A histidine on a loop of the target, a YdhG-like domain-containing protein from Aurantimicrobium, offers a binder both a flat ring to lie against and nitrogen atoms for hydrogen bonding. The binder here is a nanobody, and both chains are numbered sequentially rather than by an antibody scheme. All structures and changes in binding are computational predictions, and none has been checked by measurement.

Target sequence: MNDVVKYNEGSDPTNRPVIDFLFEEFQQALPTATFKVWHGAPVFFLEDIPVVGYQDHKHGVKVLFWSGKDFSEPGLLGIGKHRAAGITYTEVDAINVEDLRRYLRLSSEIIWDYRQLRSQN

Starting nanobody: QVQLVESGGGLVRTGGSLRLSCAASGSDFEFLSFKWYRQAPGLQREWIATISSGGKTEYASSVEGRFTGSRENEETVYLYLNNLEPEDTAVYYCEVITEDGIDSYWGQGTQVTVSS

Predicted complex (target, then binder):
């Protein structure tokens, strides 16, 4: 069983519908990406660079776009000291799917090369 | 600047238990995960547990069933060491991973010694 599938199956039942939707949307938007649980959360990679991921959290599903600060998207909040930005989804019916798909397209087009900075653990 | 403080190590008899703690401070951002490692004399450092931001856990097969990780809050995790054996003698290290997975910080380690 893929470790992301195991992660999704073990997720909070309230978050599970959002997680299942995001997992499907990410795979469709990033068909050449590989994905794995990385540092305890599902992350999609293009050429070994992290581009998008999600976390099962008590207050919703936190989504991180690793180059999201460069997207010029007001719906994404900057996270950390590098280029990541994110958004939290609490209900699948409230997801703005047009925005989500635009973020995912940007994730495949605007890719900051994290490979030189990334922890080896 | 991030600071990690490990504690709870010590001397314990075979079959005993200890609780290790790891507390991170000095940052305005959340952490993605905490990881526990150990290094026994003459051996390479060994990953033993990961505790995610949501409290999910993963364990190395060498400790699964005996060691339990938990997350107190976003900045503090515990590792419960149960049914300890002399082979568990090591310096135990905590690593915290930033929310984007890019940066990590290490503690200085805490010694666990298991006697017969």
């Amino acid at each position: 069983m893929n470790d992301v599938v195991k992660y999704n199956e073990g997720s909070d039942p309230t978050n599970r519908p959002v997680i299942d939707f995001l997992f499907e949307e990410f795979q469709q938007a990033l068909p050449t990406a590989t994905f794995k649980v990385w540092h305890g959360a599902p992350v999609f990679f293009l050429e070994d660079i992290p581009v998008v991921g999600y976390q099962d959290h008590k207050h919703g599903v936190k989504v991180l776009f690793w180059s999201g600060k460069d997207f010029s998207e007001p719906g994404l909040l900057g996270i950390g000291k590098h280029r990541a930005a994110g958004i939290t989804y609490t209900e699948v019916d409230a997801i703005n799917v047009e925005d989500l798909r635009r973020y995912l397209r940007l994730s495949s087009e605007i890719i900051w090369d994290y490979r030189q900075l990334r922890s080896q653990n | 600047q991030v600071q990690l403080v490990e504690s709870g190590g010590g001397l314990v008899r075979t079959g005993g238990s200890l609780r290790l703690s790891c507390a991170a401070s000095g940052s305005d951002f959340e952490f993605l995960s905490f990881k526990w490692y150990r290094q026994a004399p003459g051996l390479q450092r060994e990953w033993i547990a990961t505790i995610s931001s949501g409290g999910k856990t993963e364990y190395a097969s060498s400790v699964e069933g005996r060691f339990t990780g938990s997350r107190e809050n976003e900045e503090t995790v515990y590792l419960y060491l149960n049914n300890l054996e002399p082979e568990d003698t090591a310096v135990y290290y905590c690593e915290v991973i930033t929310e984007d997975g890019i940066d990590s910080y290490w503690g200085q380690g805490t010694q666990v010694t298991v006697s017969s």

The histidine is the target's His39, and the nanobody surrounds it with Leu32, Ser33 and Lys35 from CDR1 and Ile97 from CDR3. CDR2 reaches the target's Tyr7, Gly40, Gln55 and Asp56, while the rest of CDR3 extends past Lys62 and Trp66 to Lys81, His82 and a helix bearing Tyr114 and Leu117. Each round makes its swaps in the current lead, the best design so far, and is compared with it.

The first swap, Lys35Arg in CDR1, is expected to hurt. Lysine both hydrogen-bonds to the target's His39 and rests against it, whereas arginine keeps only the bond. CDR2 also loses hydrogen bonds to the target's Gly10 and Gly40, suggesting that the broader side chain disturbs how the nanobody sits.

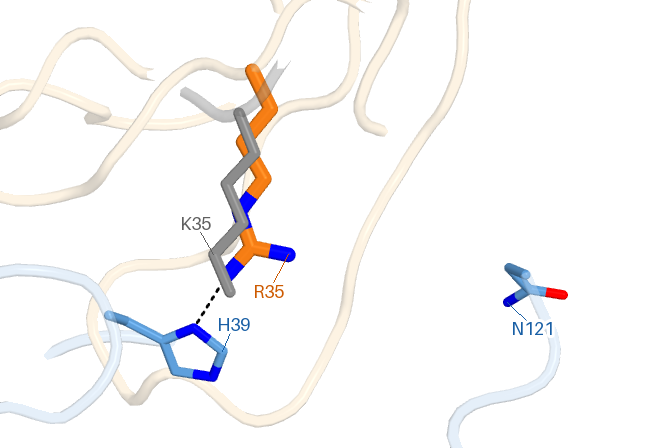
Lys35Arg near the target's His39 and Asn121, with the old side chain in gray, the new one in orange and target residues in blue. Throughout, dashed lines are the polar contacts of just the one model drawn; the text counts only contacts that most of the models share.

Asp100Gln, in CDR3, is expected to hurt badly. The aspartate hydrogen-bonds through its backbone to the target's Trp66, but with glutamine the complex cannot be modelled reliably. A backbone bond does not explain this sensitivity, though the short acidic side chain may help shape the loop.

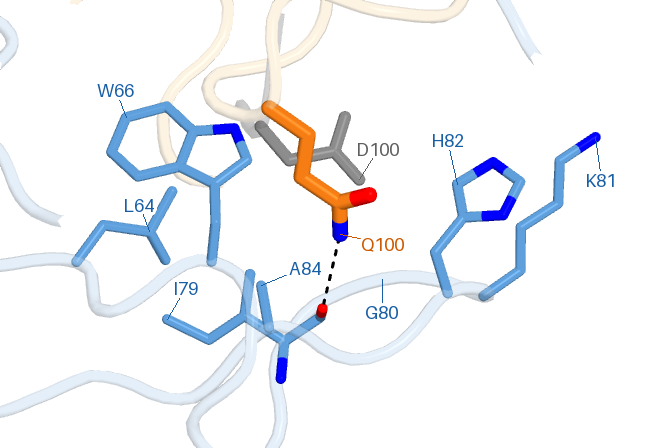
Asp100Gln among the target's Leu64, Trp66, Ile79, Lys81 and His82.

With Ile97Leu, also in CDR3, the expected effect is to hurt binding. Both isomers lie against the target's His39, so the visible differences are elsewhere. The nanobody's Glu30 loses its salt bridge to the target's Lys62, Leu32 leaves His39, and Ser52 loses its hydrogen bond to Gly40.

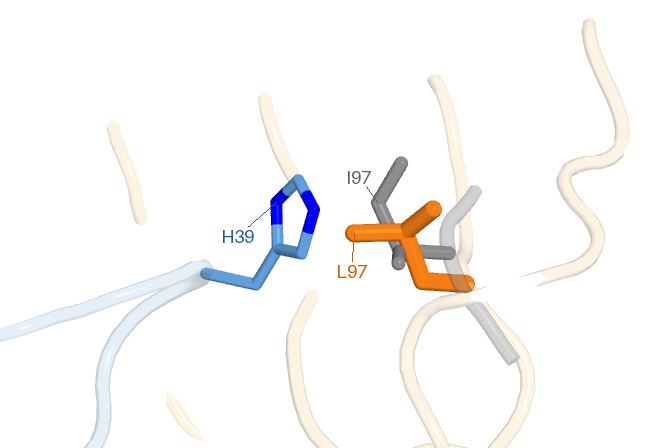
Ile97Leu beside the target's His39.

Glu58Phe, in CDR2, is expected to help, and it gives a new lead. The glutamate makes no lasting contact, while phenylalanine settles against the target's Val37 and Gly40. Because glycine has no side chain, it leaves backbone exposed for a flat ring to cover. That gain apparently outweighs the loss of the nanobody's Ser52 hydrogen bond to Gly40.

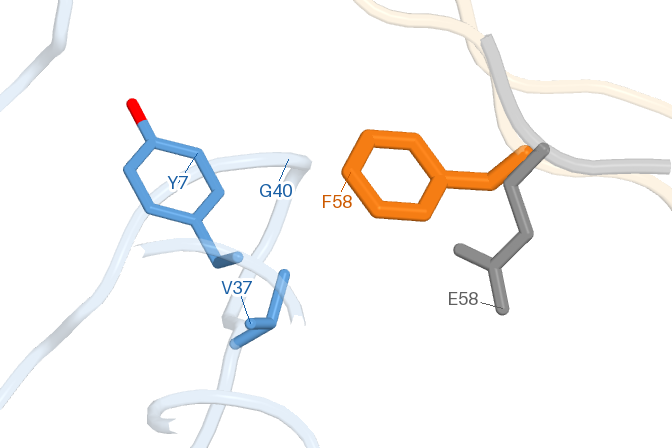
Glu58Phe with the target's Tyr7, Val37 and Gly40.

Changing the new residue again, Phe58Leu, is expected to hurt. Leucine holds neither of the ring's contacts with the target's Val37 and Gly40. Hydrophobic character alone seems insufficient without the reach and broad face of the ring.

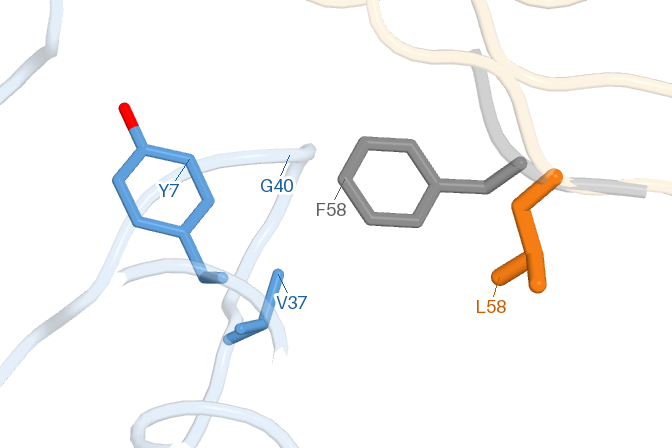
Phe58Leu with the target's Tyr7, Val37 and Gly40.

Ser53Gly, in CDR2, is expected to make little difference. Serine's hydrogen bond to the target's Gln55 gives way to bonds from the glycine backbone to Gln55 and His57. The nanobody's Gly54 also bonds to Gln55, and its Asp100 moves against the target's Trp66. These contacts bring no clear predicted gain, and the lead keeps serine.

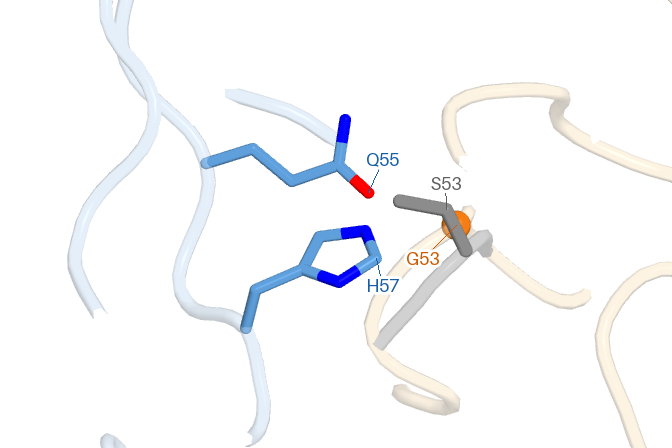
Ser53Gly beside the target's Gln55 and His57.

Further along CDR2, Lys56Tyr is expected to hurt. The lysine lies along the target's Tyr7, hydrogen-bonds to the backbone of Gly10 and forms a salt bridge with Asp56. Tyrosine still touches Tyr7 and bonds to the backbone of Tyr7, Gly10 and Ser11, but it is uncharged. The extra hydrogen bonds probably cannot repay the lost ion pair.

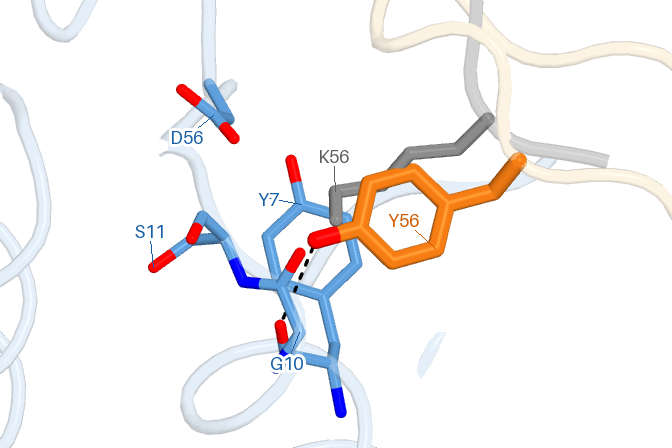
Lys56Tyr among the target's Tyr7, Gly10, Ser11 and Asp56.

No appreciable change is expected from Ile97Val. Valine is one carbon smaller yet still meets the target's His39, so that carbon appears dispensable. The lead retains isoleucine.

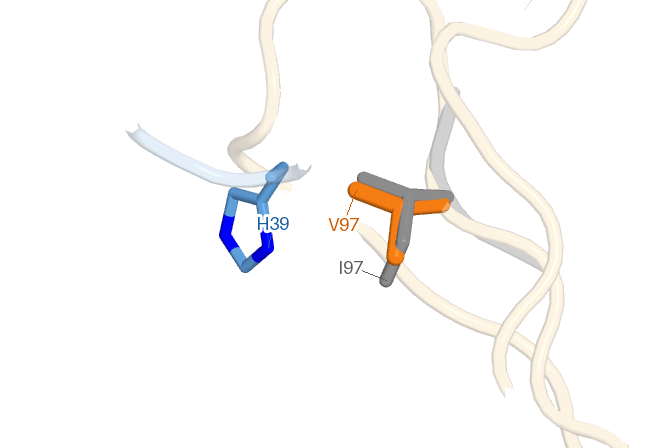
Ile97Val beside the target's His39.

The CDR3 pair Glu99Asp/Ile102Thr is expected to hurt. The shorter acid at 99 stays against the target's Ile79 but trades the salt bridge with Lys62 for a hydrogen bond to the Gly80 backbone. Threonine at 102, smaller and more polar than isoleucine, keeps the target's Tyr114 and Leu117 but loses His82. Either loss could be responsible.

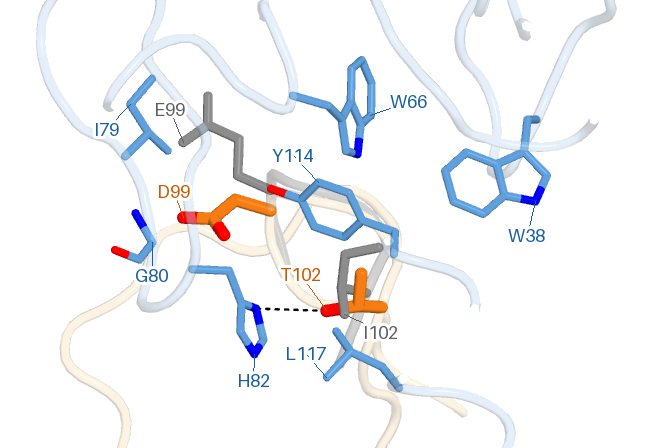
Glu99Asp/Ile102Thr with the target's Ile79, Gly80, His82, Tyr114 and Leu117.

Ile97Leu returns, now alongside Phe58, and is expected to leave binding about the same. Leucine again rests on the target's His39. The nanobody's Asp100 gains contact with the target's Trp66, while its Gly101 loses a backbone hydrogen bond to His39. The lead stands, but the earlier penalty for leucine seems to depend on its surroundings.

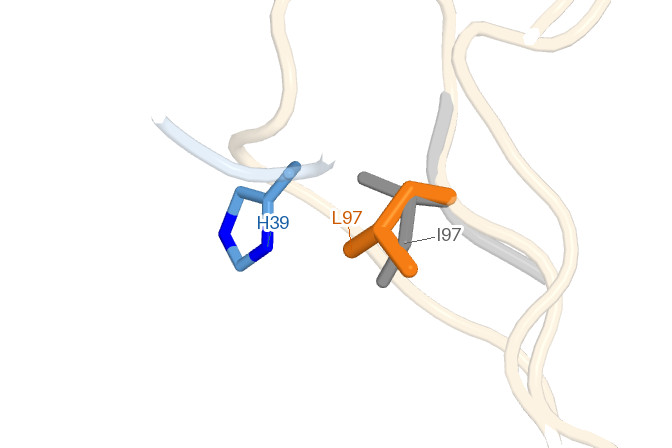
Ile97Leu in the Phe58 design, beside the target's His39.

Combining two earlier swaps as Ser53Gly/Ile97Val is expected to help, and both enter the lead. Valine keeps the contact with the target's His39, while glycine only grazes Gln55 and His57 in this model. CDR1 rearranges, bringing Glu30 and Phe31 against the target's His57 and Phe31 against Lys62. In exchange, the Glu30 salt bridge goes, and Leu32 and Lys35 no longer press on His39. Neither swap was predicted to help alone, so the two smaller residues may together let the loops settle differently.

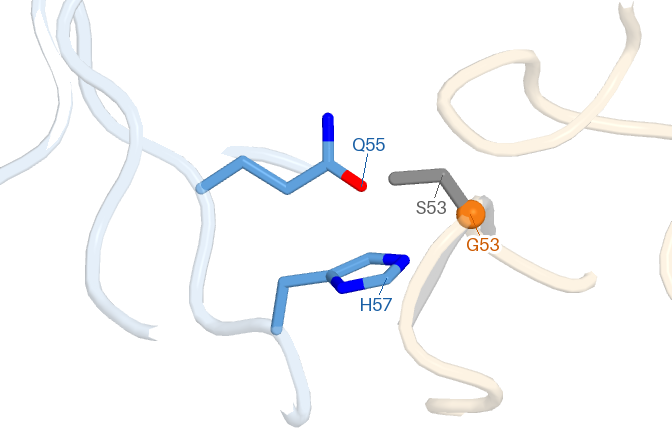
Ser53Gly, from the Ser53Gly/Ile97Val pair, beside the target's Gln55 and His57.

The reversion Phe58Glu is expected to hurt. In the current lead the ring spans the target's Tyr7 as well as Val37 and Gly40, whereas glutamate just brushes Val37. A charged group is presumably a poor cover for this largely nonpolar patch.

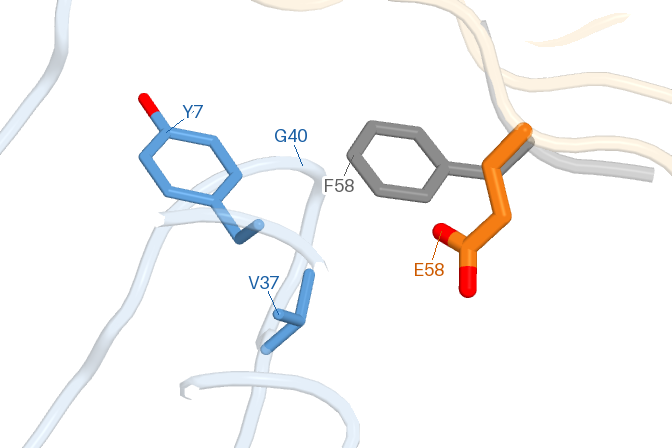
Phe58Glu with the target's Tyr7, Val37 and Gly40.

Repeating Phe58Leu in this lead is expected to hurt considerably. Leucine reaches the target's Val37 but misses Tyr7 and Gly40, and the nanobody's Ile102 loses contact with the target's Arg118. The missing ring fits the direction of the result, though the contacts do not clearly explain why leucine fares worse than glutamate.

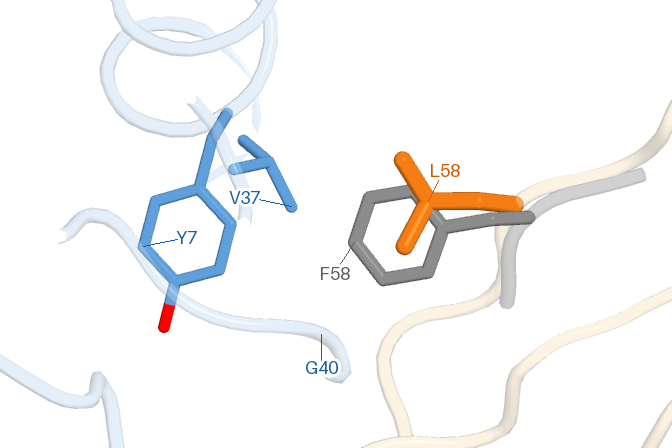
Phe58Leu in the Gly53/Val97 design, with the target's Tyr7, Val37 and Gly40.

Back in CDR1, Lys35Thr is expected to hurt. Lysine's hydrogen bond to the target's His39 disappears, and threonine, probably too short, finds no steady partner. Taken with the arginine result, this suggests that the position needs both length and a slender shape.

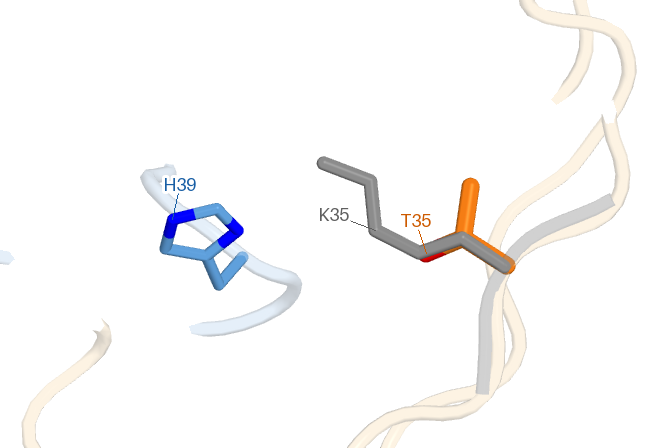
Lys35Thr near the target's His39.

Phe58Ala is expected to hurt severely. A lone methyl group maintains none of the ring's contacts with the target's Tyr7, Val37 and Gly40. This supports the inference that position 58 contributes by covering that surface.

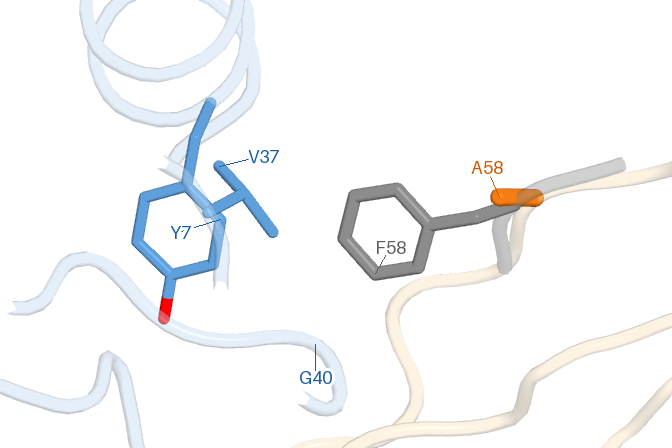
Phe58Ala with the target's Tyr7, Val37 and Gly40.

Glu99Ser/Asp100Leu, which removes two acids from CDR3, is expected to hurt greatly. Serine gives up the salt bridge to the target's Lys62 and only skims Leu64, Trp66 and Ile79. Leucine touches the target's Ala41, Gln55, Leu64 and Trp66 but loses the backbone bond to Trp66. The nanobody shifts as a whole, with Glu30 taking over Lys62, CDR1 leaving His57 for Val63 and Leu64, and Gly101 losing its bond to His39. The new nonpolar contacts apparently cannot compensate, although the blame cannot be divided between the swaps.

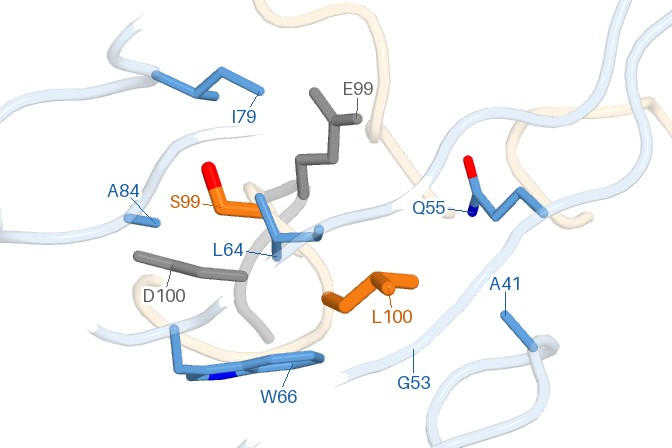
Glu99Ser/Asp100Leu among the target's Ala41, Gln55, Leu64, Trp66 and Ile79.

Leu32Trp, in CDR1, is expected to help and joins the lead. Neither side chain makes steady contact with the target here. The neighboring Ser33 comes to rest on the target's His39, while Ile102 loses the target's Arg118. Tryptophan may support the shape of CDR1, but the contacts offer no direct explanation.

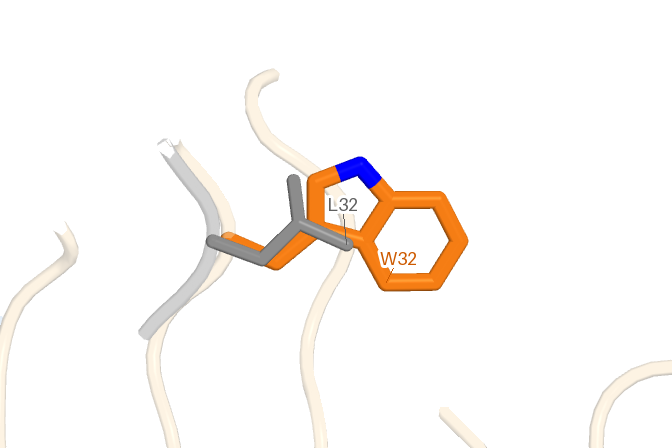
Leu32Trp, with no target residue close enough to be drawn.

In CDR2, Ser52Gln is expected to hurt. Glutamine preserves serine's contact with the target's Gly40 and extends to Gln55, forming a hydrogen bond. The nanobody's Gly53, however, loses its own backbone bond to Gln55. The longer side chain seems to compete with its neighbor for the same partner.

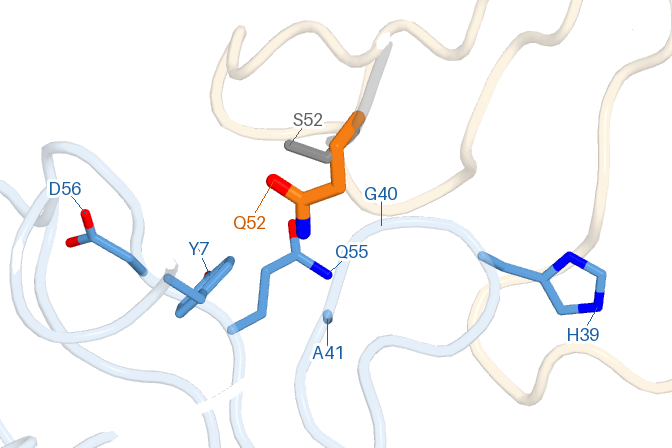
Ser52Gln near the target's His39, Gly40 and Gln55.

Phe31Tyr/Gly53His, spanning CDR1 and CDR2, is expected to hurt. Tyrosine lies against the target's His57 and Lys62 just as phenylalanine does. Histidine touches the target's Gln55, but the backbone bonds that Gly53 makes to Gln55 and His57 in the current lead are gone, as is the one from Gly54 to Gln55. Crowding at 53 is a plausible cause, although neither swap is tested alone.

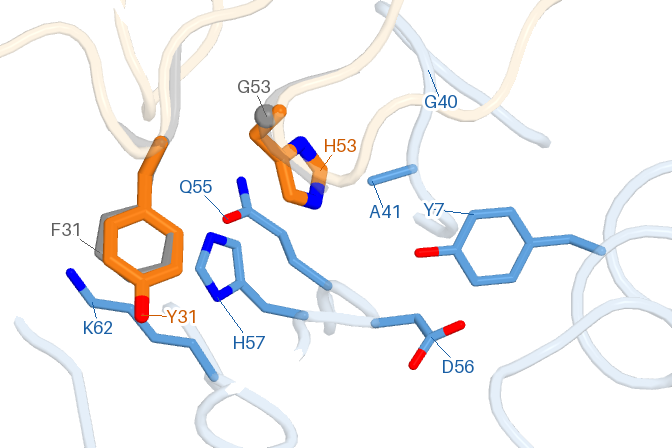
Phe31Tyr/Gly53His near the target's Gln55, His57 and Lys62.

The best design overall carries Leu32Trp/Ser53Gly/Glu58Phe/Ile97Val. It is predicted to bind far better than the starting nanobody, and its interface is modelled with confidence.

Final nanobody: QVQLVESGGGLVRTGGSLRLSCAASGSDFEFWSFKWYRQAPGLQREWIATISGGGKTFYASSVEGRFTGSRENEETVYLYLNNLEPEDTAVYYCEVVTEDGIDSYWGQGTQVTVSS

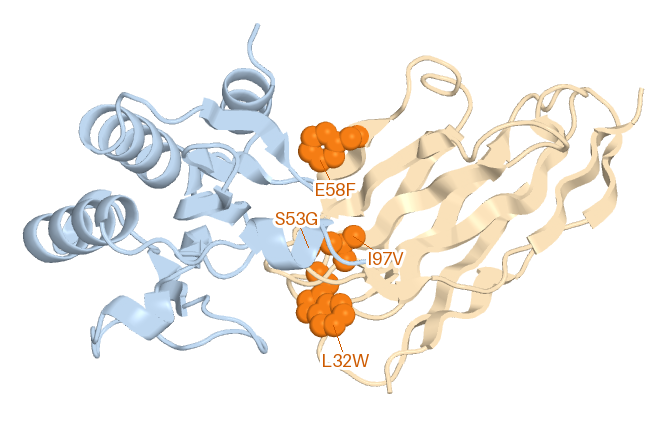
The final complex, with the target in pale blue, the nanobody in pale orange and side chains that differ from the start as orange spheres.

The predictions favor a binder that surrounds the target's His39 with Ser33, a lysine at 35 and an aliphatic residue at 97. In CDR2 they favor phenylalanine at 58 to cover the target's Tyr7, Val37 and Gly40, and lysine at 56 to pair with the target's Asp56. Small residues at 52 and 53 leave the backbone free to bond with the target's Gln55 and His57, with the benefit of Gly53 appearing only alongside Val97. In CDR1, Phe31 covers the target's His57 and Lys62, and tryptophan is preferred to leucine at 32 despite making no steady contact.

In CDR3 the models favor keeping aspartate at 100 beside the target's Trp66. Evidence from paired swaps also supports a long acid at 99 to reach Lys62 and a hydrophobic residue at 102 against His82, Tyr114 and Leu117. Asp103 pairs with the target's Lys81 but is never varied. The changes to avoid are those predicted to uncover the patch beneath Phe58, replace Lys35 or Asp100, crowd the CDR2 turn, or trade away the salt bridges at 56 and 99, even when they add new contacts.